The starting design is an antibody Fv modelled against an archaeal PRC-barrel domain-containing protein.

Target sequence: MVKLILARQLAGRKLITNDGEEIGRLVDILINEKNGKLETLVVEPNPDNLTMRKMKKEEGLVYIPYTAILAASDYVIVDKKSFM

Starting design: VH: QVQLVQSGAEVKKPGASVKVSCKASGYTFTHRHINWVRQAPGQGLEWIGVIDPKNGQTWLDQKFKDRVTITVDKSTSTAYMELSSLRSEDTAVYYCARLPTRVVPSAYWGQGTLVTVSS VL: EIVLTQSPATLSLSPGERATLSCRASESLLSDGFNYLNWFQQKPGQPPKLLIHAASTLASGVPSRFSGSGSGTDFTLTISSLEPEDFAVYFCQQFVTKIHTFGGGTKVEIK

Numbering runs sequentially along each chain, rather than by an antibody scheme. Binder residues are labelled heavy or light. All structures and outcomes here come from computational predictions of the interface, and none is measured.

The heavy chain makes most of the contact. Heavy T28 and H31 hydrogen-bond to target E58, while heavy R32, R98, S106 and Y108 gather around target E59. CDR-H2 lies across target N32, E33, K34 and E39, and heavy V103 rests on target V27. Light D32 and K98 form salt bridges with target R8 and E33, respectively.

## Round 1

Heavy Y27I + R102H gives a predicted loss. In the parent sequence, the best design so far, heavy Y27 only grazes target E58, and heavy R102 sits near the like charge of target R8. Easing that repulsion looks helpful, but the variant has no reliable binding pose, so the cause is unclear.

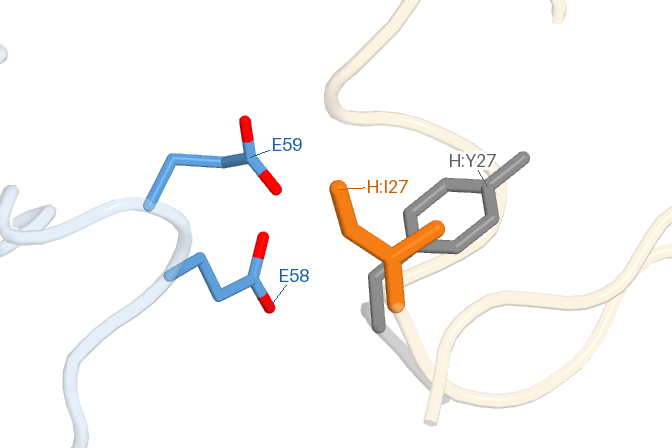
Heavy Y27I near target E58 and E59, with the old side chain in gray, the new one in orange and target residues in blue. Dashes in these pictures mark polar contacts in a single prediction; some don't hold up in repeat predictions, and the text doesn't count them.

## Round 2

Heavy K54M + Q57M brings a predicted gain and becomes the parent sequence. Heavy M54 keeps the lysine's contact with target E39 and also reaches target N32. Heavy M57 stays against target E33 and K34, though the glutamine's hydrogen bond to the K34 backbone goes. Flexible, nonpolar side chains may suit this patch because even polar residues offer carbon atoms to lie against. The replacements share the credit.

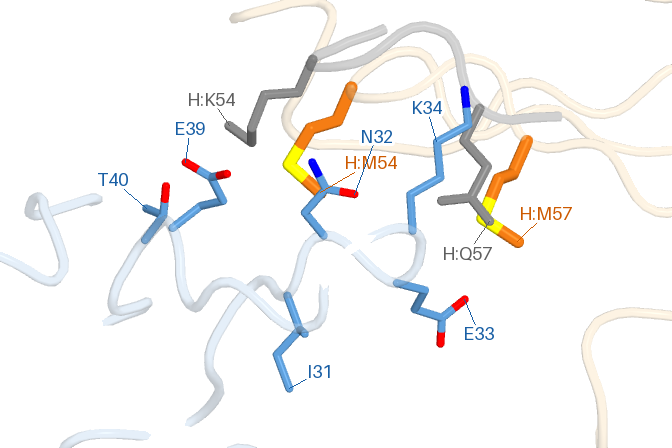
Heavy K54M + Q57M beside target N32, E33, K34 and E39.

## Round 3

Heavy R32D + Y108W produces a large predicted loss. Both original residues engage target E59, heavy R32 through a salt bridge and heavy Y108 through a hydrogen bond and close contact. The variant cannot be placed with confidence. Aspartate would put a negative charge near the glutamate, and tryptophan lacks the tyrosine hydroxyl, so either could contribute.

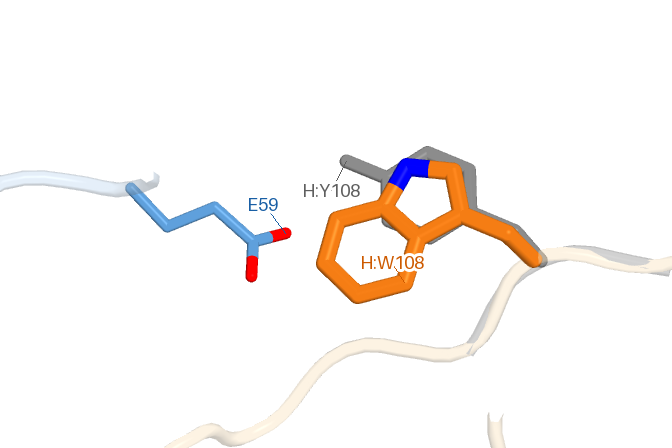
Heavy Y108W near target E59, with the variant overlaid on the parent's pose.

## Round 4

With heavy H31W + S106H, the predicted loss is large. Heavy H31 normally hydrogen-bonds to target E58 and leans on target Y63, while heavy S106 hydrogen-bonds to target E59. No dependable pose emerges. The replacements disturb polar contacts to both loop glutamates at once, which may be the problem.

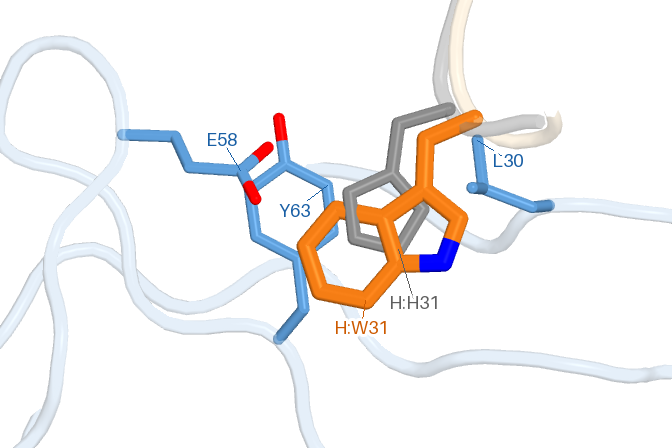
Heavy H31W among target L30, E58 and Y63, with the variant overlaid on the parent's pose.

## Round 5

Heavy H31L + R98K leads to a large predicted loss, with the binding mode unresolved. Leucine cannot supply the hydrogen bond from heavy H31 to target E58. Lysine keeps the charge of heavy R98, but its shorter reach and single amino group may not reproduce the salt bridge to target E59.

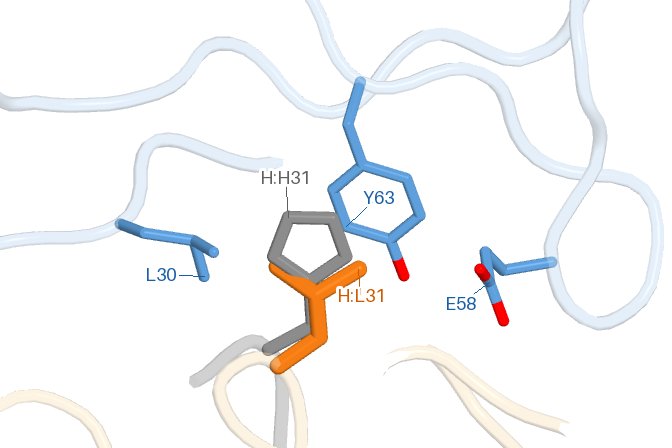
Heavy H31L beside target L30, E58 and Y63.

## Round 6

Heavy D52N + S106Y yields a predicted gain, and both replacements carry forward. Heavy D52 has no steady target contact, whereas N52 hydrogen-bonds to target E33. That makes chemical sense, since an amide can donate to a glutamate that an aspartate would repel. Heavy Y106 trades the serine's hydrogen bond for packing against target E59.

The neighbours adjust too. Heavy N55 and light K98 add contacts with target E33, and heavy V104 meets target E59, while heavy R32 loses its salt bridge there.

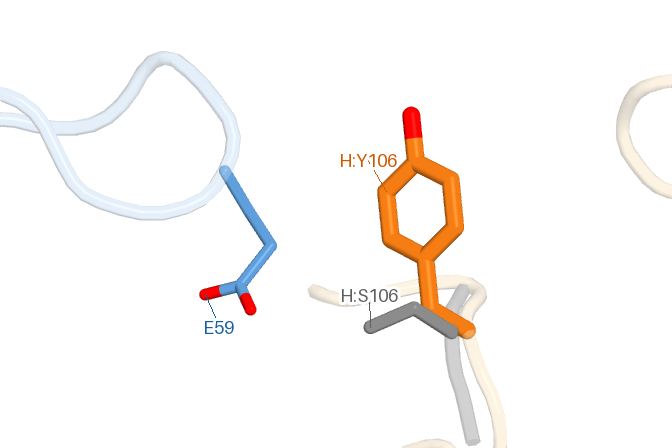
Heavy S106Y next to target E59.

## Round 7

For heavy H31Y + M57N, the result is a large predicted loss. Heavy H31 in the parent sequence fits against target L30 and Y63 while bonding to E58, and heavy M57 covers target E33 and K34. The variant's placement is uncertain. Tyrosine may be too long for the histidine's site, and asparagine offers less nonpolar surface than methionine.

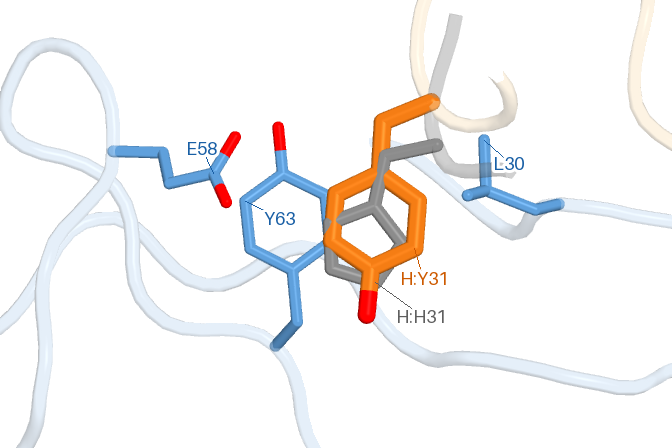
Heavy H31Y near target L30, E58 and Y63.

## Round 8

Heavy M54L + Y106S results in a large predicted loss. Heavy L54 touches target N32 and E39, just as methionine does. Heavy S106 recovers its hydrogen bond to target E59, and the heavy R32 salt bridge returns, but heavy Y106 and V104 no longer cover that glutamate. The visible changes suggest that packing around E59 matters, though the leucine's share is unknown.

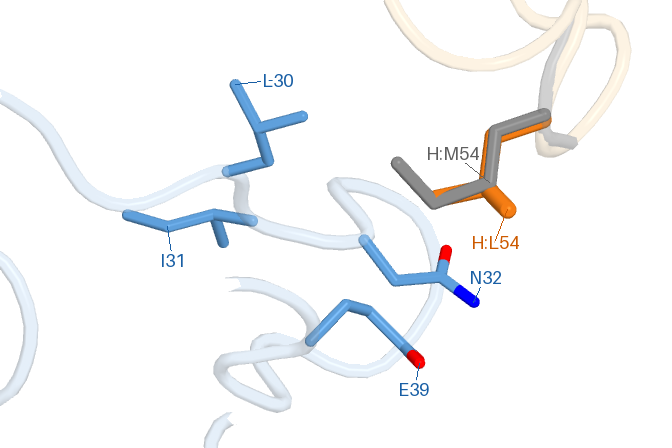
Heavy M54L alongside target L30, I31, N32 and E39.

## Round 9

Combining heavy Y27D + light D32Y causes a large predicted loss and leaves no trustworthy pose. Tyrosine cannot form the salt bridge that light D32 makes with target R8. Meanwhile, the aspartate at heavy 27 replaces a ring at the edge of target E58 with a like charge. Either change could be costly.

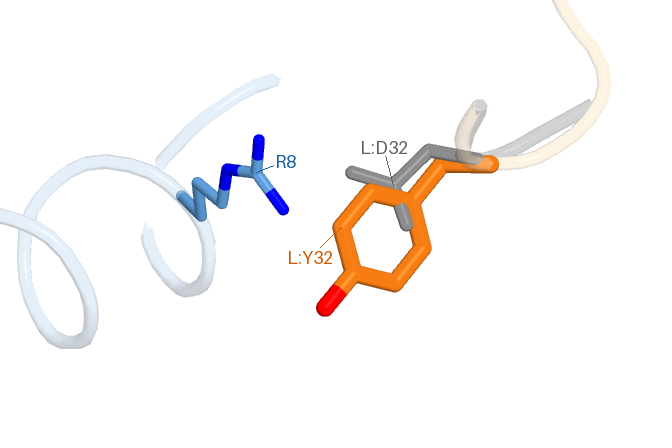
Light D32Y near target R8, with the variant overlaid on the parent's pose.

## Round 10

Heavy H31I + R32Y comes out as a large predicted loss. Isoleucine could offer nonpolar contact to target L30 and Y63, but not the histidine's hydrogen bond to E58. Heavy R32, which now hydrogen-bonds to target Y63, gives way to a neutral, stiffer side chain. With no convincing pose, these explanations remain inferences.

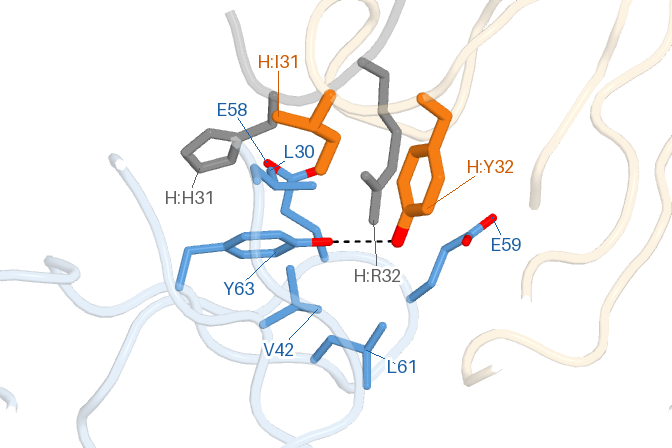
Heavy H31I + R32Y among target L30, E58, E59 and Y63.

## Round 11

Heavy V103I + light K98R registers a predicted loss. Heavy I103 keeps the contact with target V27 but drops the valine's contact with D28. Light R98 preserves the salt bridge to target E33 without the lysine's close packing. Heavy M54 picks up target L30, apparently too little to compensate. Even conservative replacements seem to loosen the local fit.

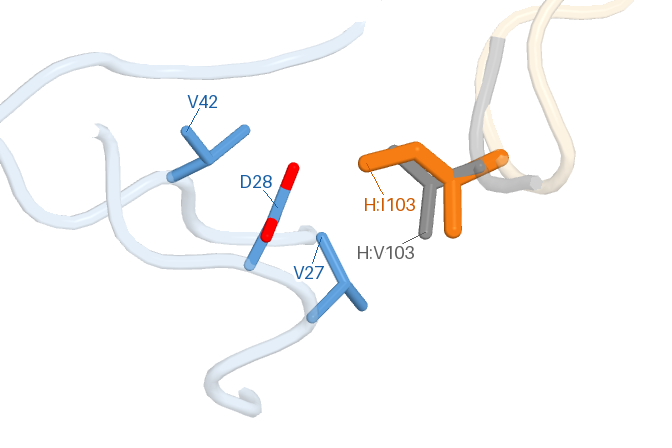
Heavy V103I beside target V27, D28 and V42.

## Round 12

Restoring the starting residues with heavy M54K + Y106S gives a predicted loss. Heavy K54 forms a salt bridge with target E39 but leaves N32. Around target E59, the heavy S106 hydrogen bond and R32 salt bridge return, and the Y106 and V104 contacts disappear. More salt bridges do not make a better prediction here.

Y106S is common to this round and round 8, which points toward the tyrosine being useful. The loss is smaller with lysine than with leucine, so a nonpolar residue at heavy 54 is not automatically preferable.

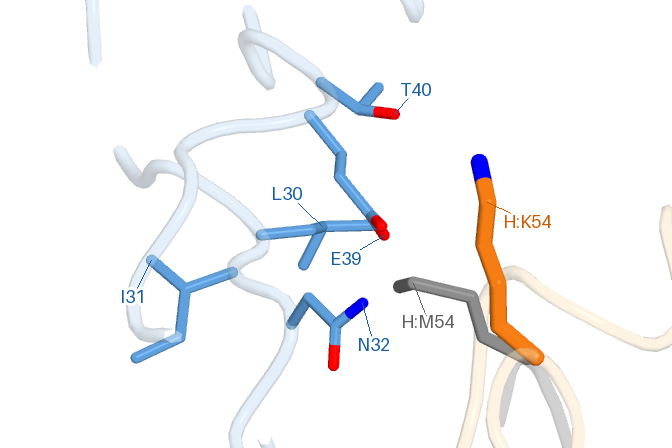
Heavy M54K near target N32 and E39.

## Round 13

Heavy Y27T + N52R ends in a large predicted loss. Heavy N52 hydrogen-bonds to target E33, and arginine could in principle pair with that glutamate, but the complex does not settle into a credible arrangement. Arginine may be too long, or removing the heavy Y27 ring, which only brushes target E58, may unsettle CDR-H1.

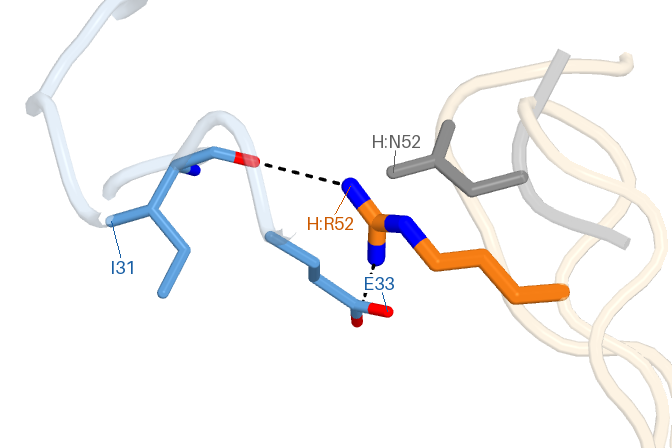
Heavy N52R near target I31 and E33.

## Round 14

A large predicted loss follows heavy Y27D + R32I, and the binder's position is uncertain. Isoleucine cannot make the hydrogen bond from heavy R32 to target Y63. Together the replacements also make CDR-H1 more negative, a likely mismatch for the loop carrying target E58 and E59.

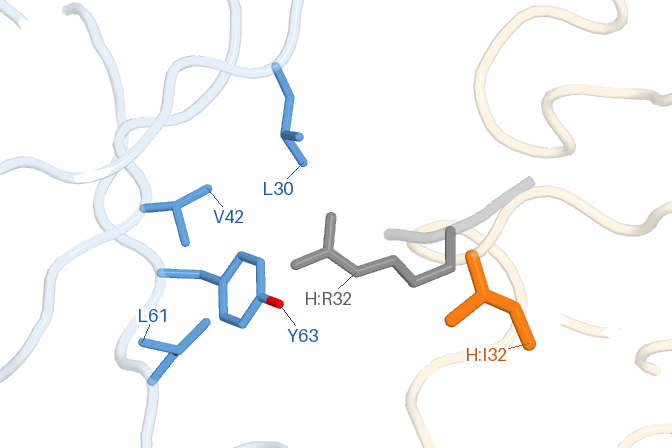
Heavy R32I among target L30, V42, L61 and Y63, with the variant overlaid on the parent's pose.

## Round 15

Heavy T28E + Y108F shows a predicted loss. Heavy E28 retains the backbone hydrogen bond to target E58 but loses the threonine's side-chain bond and brings a like charge close. Heavy F108 lies against target E59 without the tyrosine's hydrogen bond, and heavy V104 loses contact there. Each replacement removes a hydroxyl that bonds to a glutamate, a plausible reason for the decline.

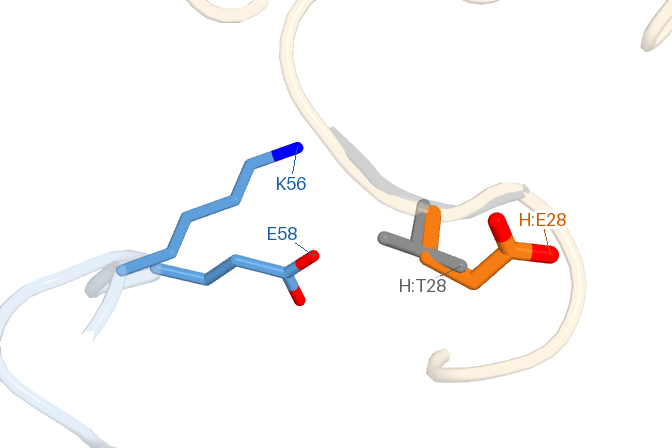
Heavy T28E beside target K56 and E58.

## Round 16

Heavy R32I + light K98L amounts to a large predicted loss, with no well-defined pose. The new side chains can make neither the heavy R32 hydrogen bond to target Y63 nor the light K98 salt bridge to target E33. Removing these positive charges probably weakens the match to an acidic surface.

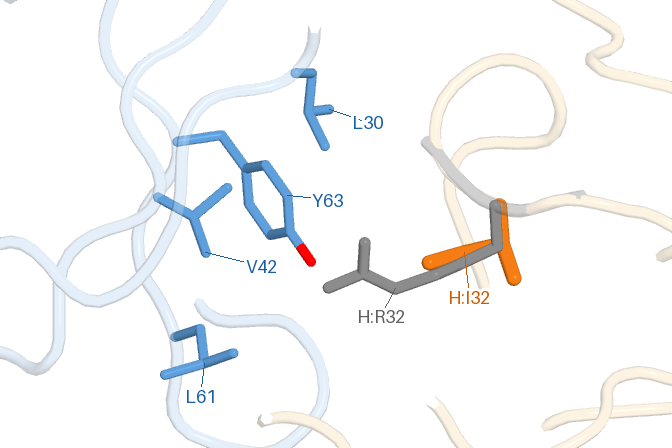
Heavy R32I near target L30, V42, L61 and Y63, with the variant overlaid on the parent's pose.

## Round 17

Heavy M54L + N55G delivers a predicted gain and is kept. Heavy L54 extends the methionine's footprint from target N32 and E39 to L30 and I31. Heavy G55 gives up the asparagine's hydrogen bonds to target N32, E33 and K34, and only skims the surface. Heavy N52 now presses against target E33 and bonds to the I31 backbone, and the heavy R32 salt bridge to E59 returns. Heavy V103, heavy V104 and light K98 lose some packing.

Glycine's small size and backbone freedom may let CDR-H2 settle closer to the target strand. Leucine makes no such extra contacts in round 8, with heavy N55 and S106 present, so its value appears to depend on its surroundings.

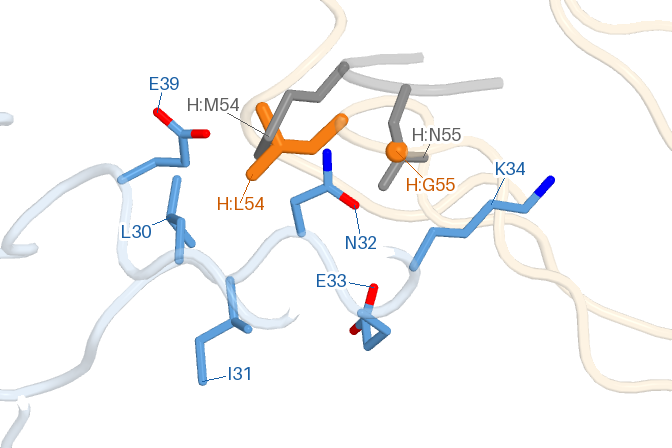
Heavy M54L + N55G along target L30, I31, N32, E33, K34 and E39.

## What the target wants

The best design is the round 17 variant, heavy D52N + K54L + N55G + Q57M + S106Y relative to the start. It shows a large predicted gain overall, with a confidently modelled interface.

Final design: VH: QVQLVQSGAEVKKPGASVKVSCKASGYTFTHRHINWVRQAPGQGLEWIGVINPLGGMTWLDQKFKDRVTITVDKSTSTAYMELSSLRSEDTAVYYCARLPTRVVPYAYWGQGTLVTVSS VL: EIVLTQSPATLSLSPGERATLSCRASESLLSDGFNYLNWFQQKPGQPPKLLIHAASTLASGVPSRFSGSGSGTDFTLTISSLEPEDFAVYFCQQFVTKIHTFGGGTKVEIK

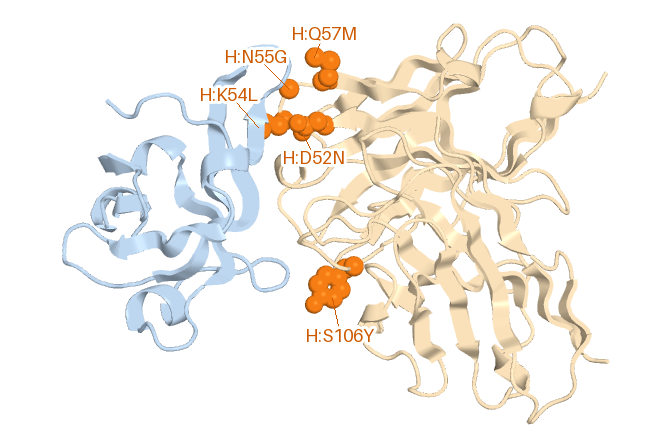
The final complex, with the target in pale blue, the binder in pale orange and side chains that differ from the start as orange spheres.

Around target E58, E59 and Y63, the predictions favor keeping the donors and positive charges of heavy T28, H31, R32 and R98, with tyrosine at heavy 106 covering E59. Along target L30 to K34 and E39, they favor a neutral donor at heavy 52, leucine at 54 together with glycine at 55, and methionine at 57. Heavy W59 rests against target E33 throughout the comparison of start and finish, and heavy V103 supplies a compact nonpolar contact with target V27.

The predictions argue against adding acidic residues near the target's glutamates, removing the heavy Y108 hydroxyl, or giving up the light D32 and K98 charges. Every variant replacing heavy Y27, H31 or R32 also fares worse, even though Y27 hardly contacts the target. Because all replacements come in pairs, these are preferences for combinations: preserve the polar contacts to the E58 and E59 loop, and seek a closer fit through CDR-H2 and heavy 106.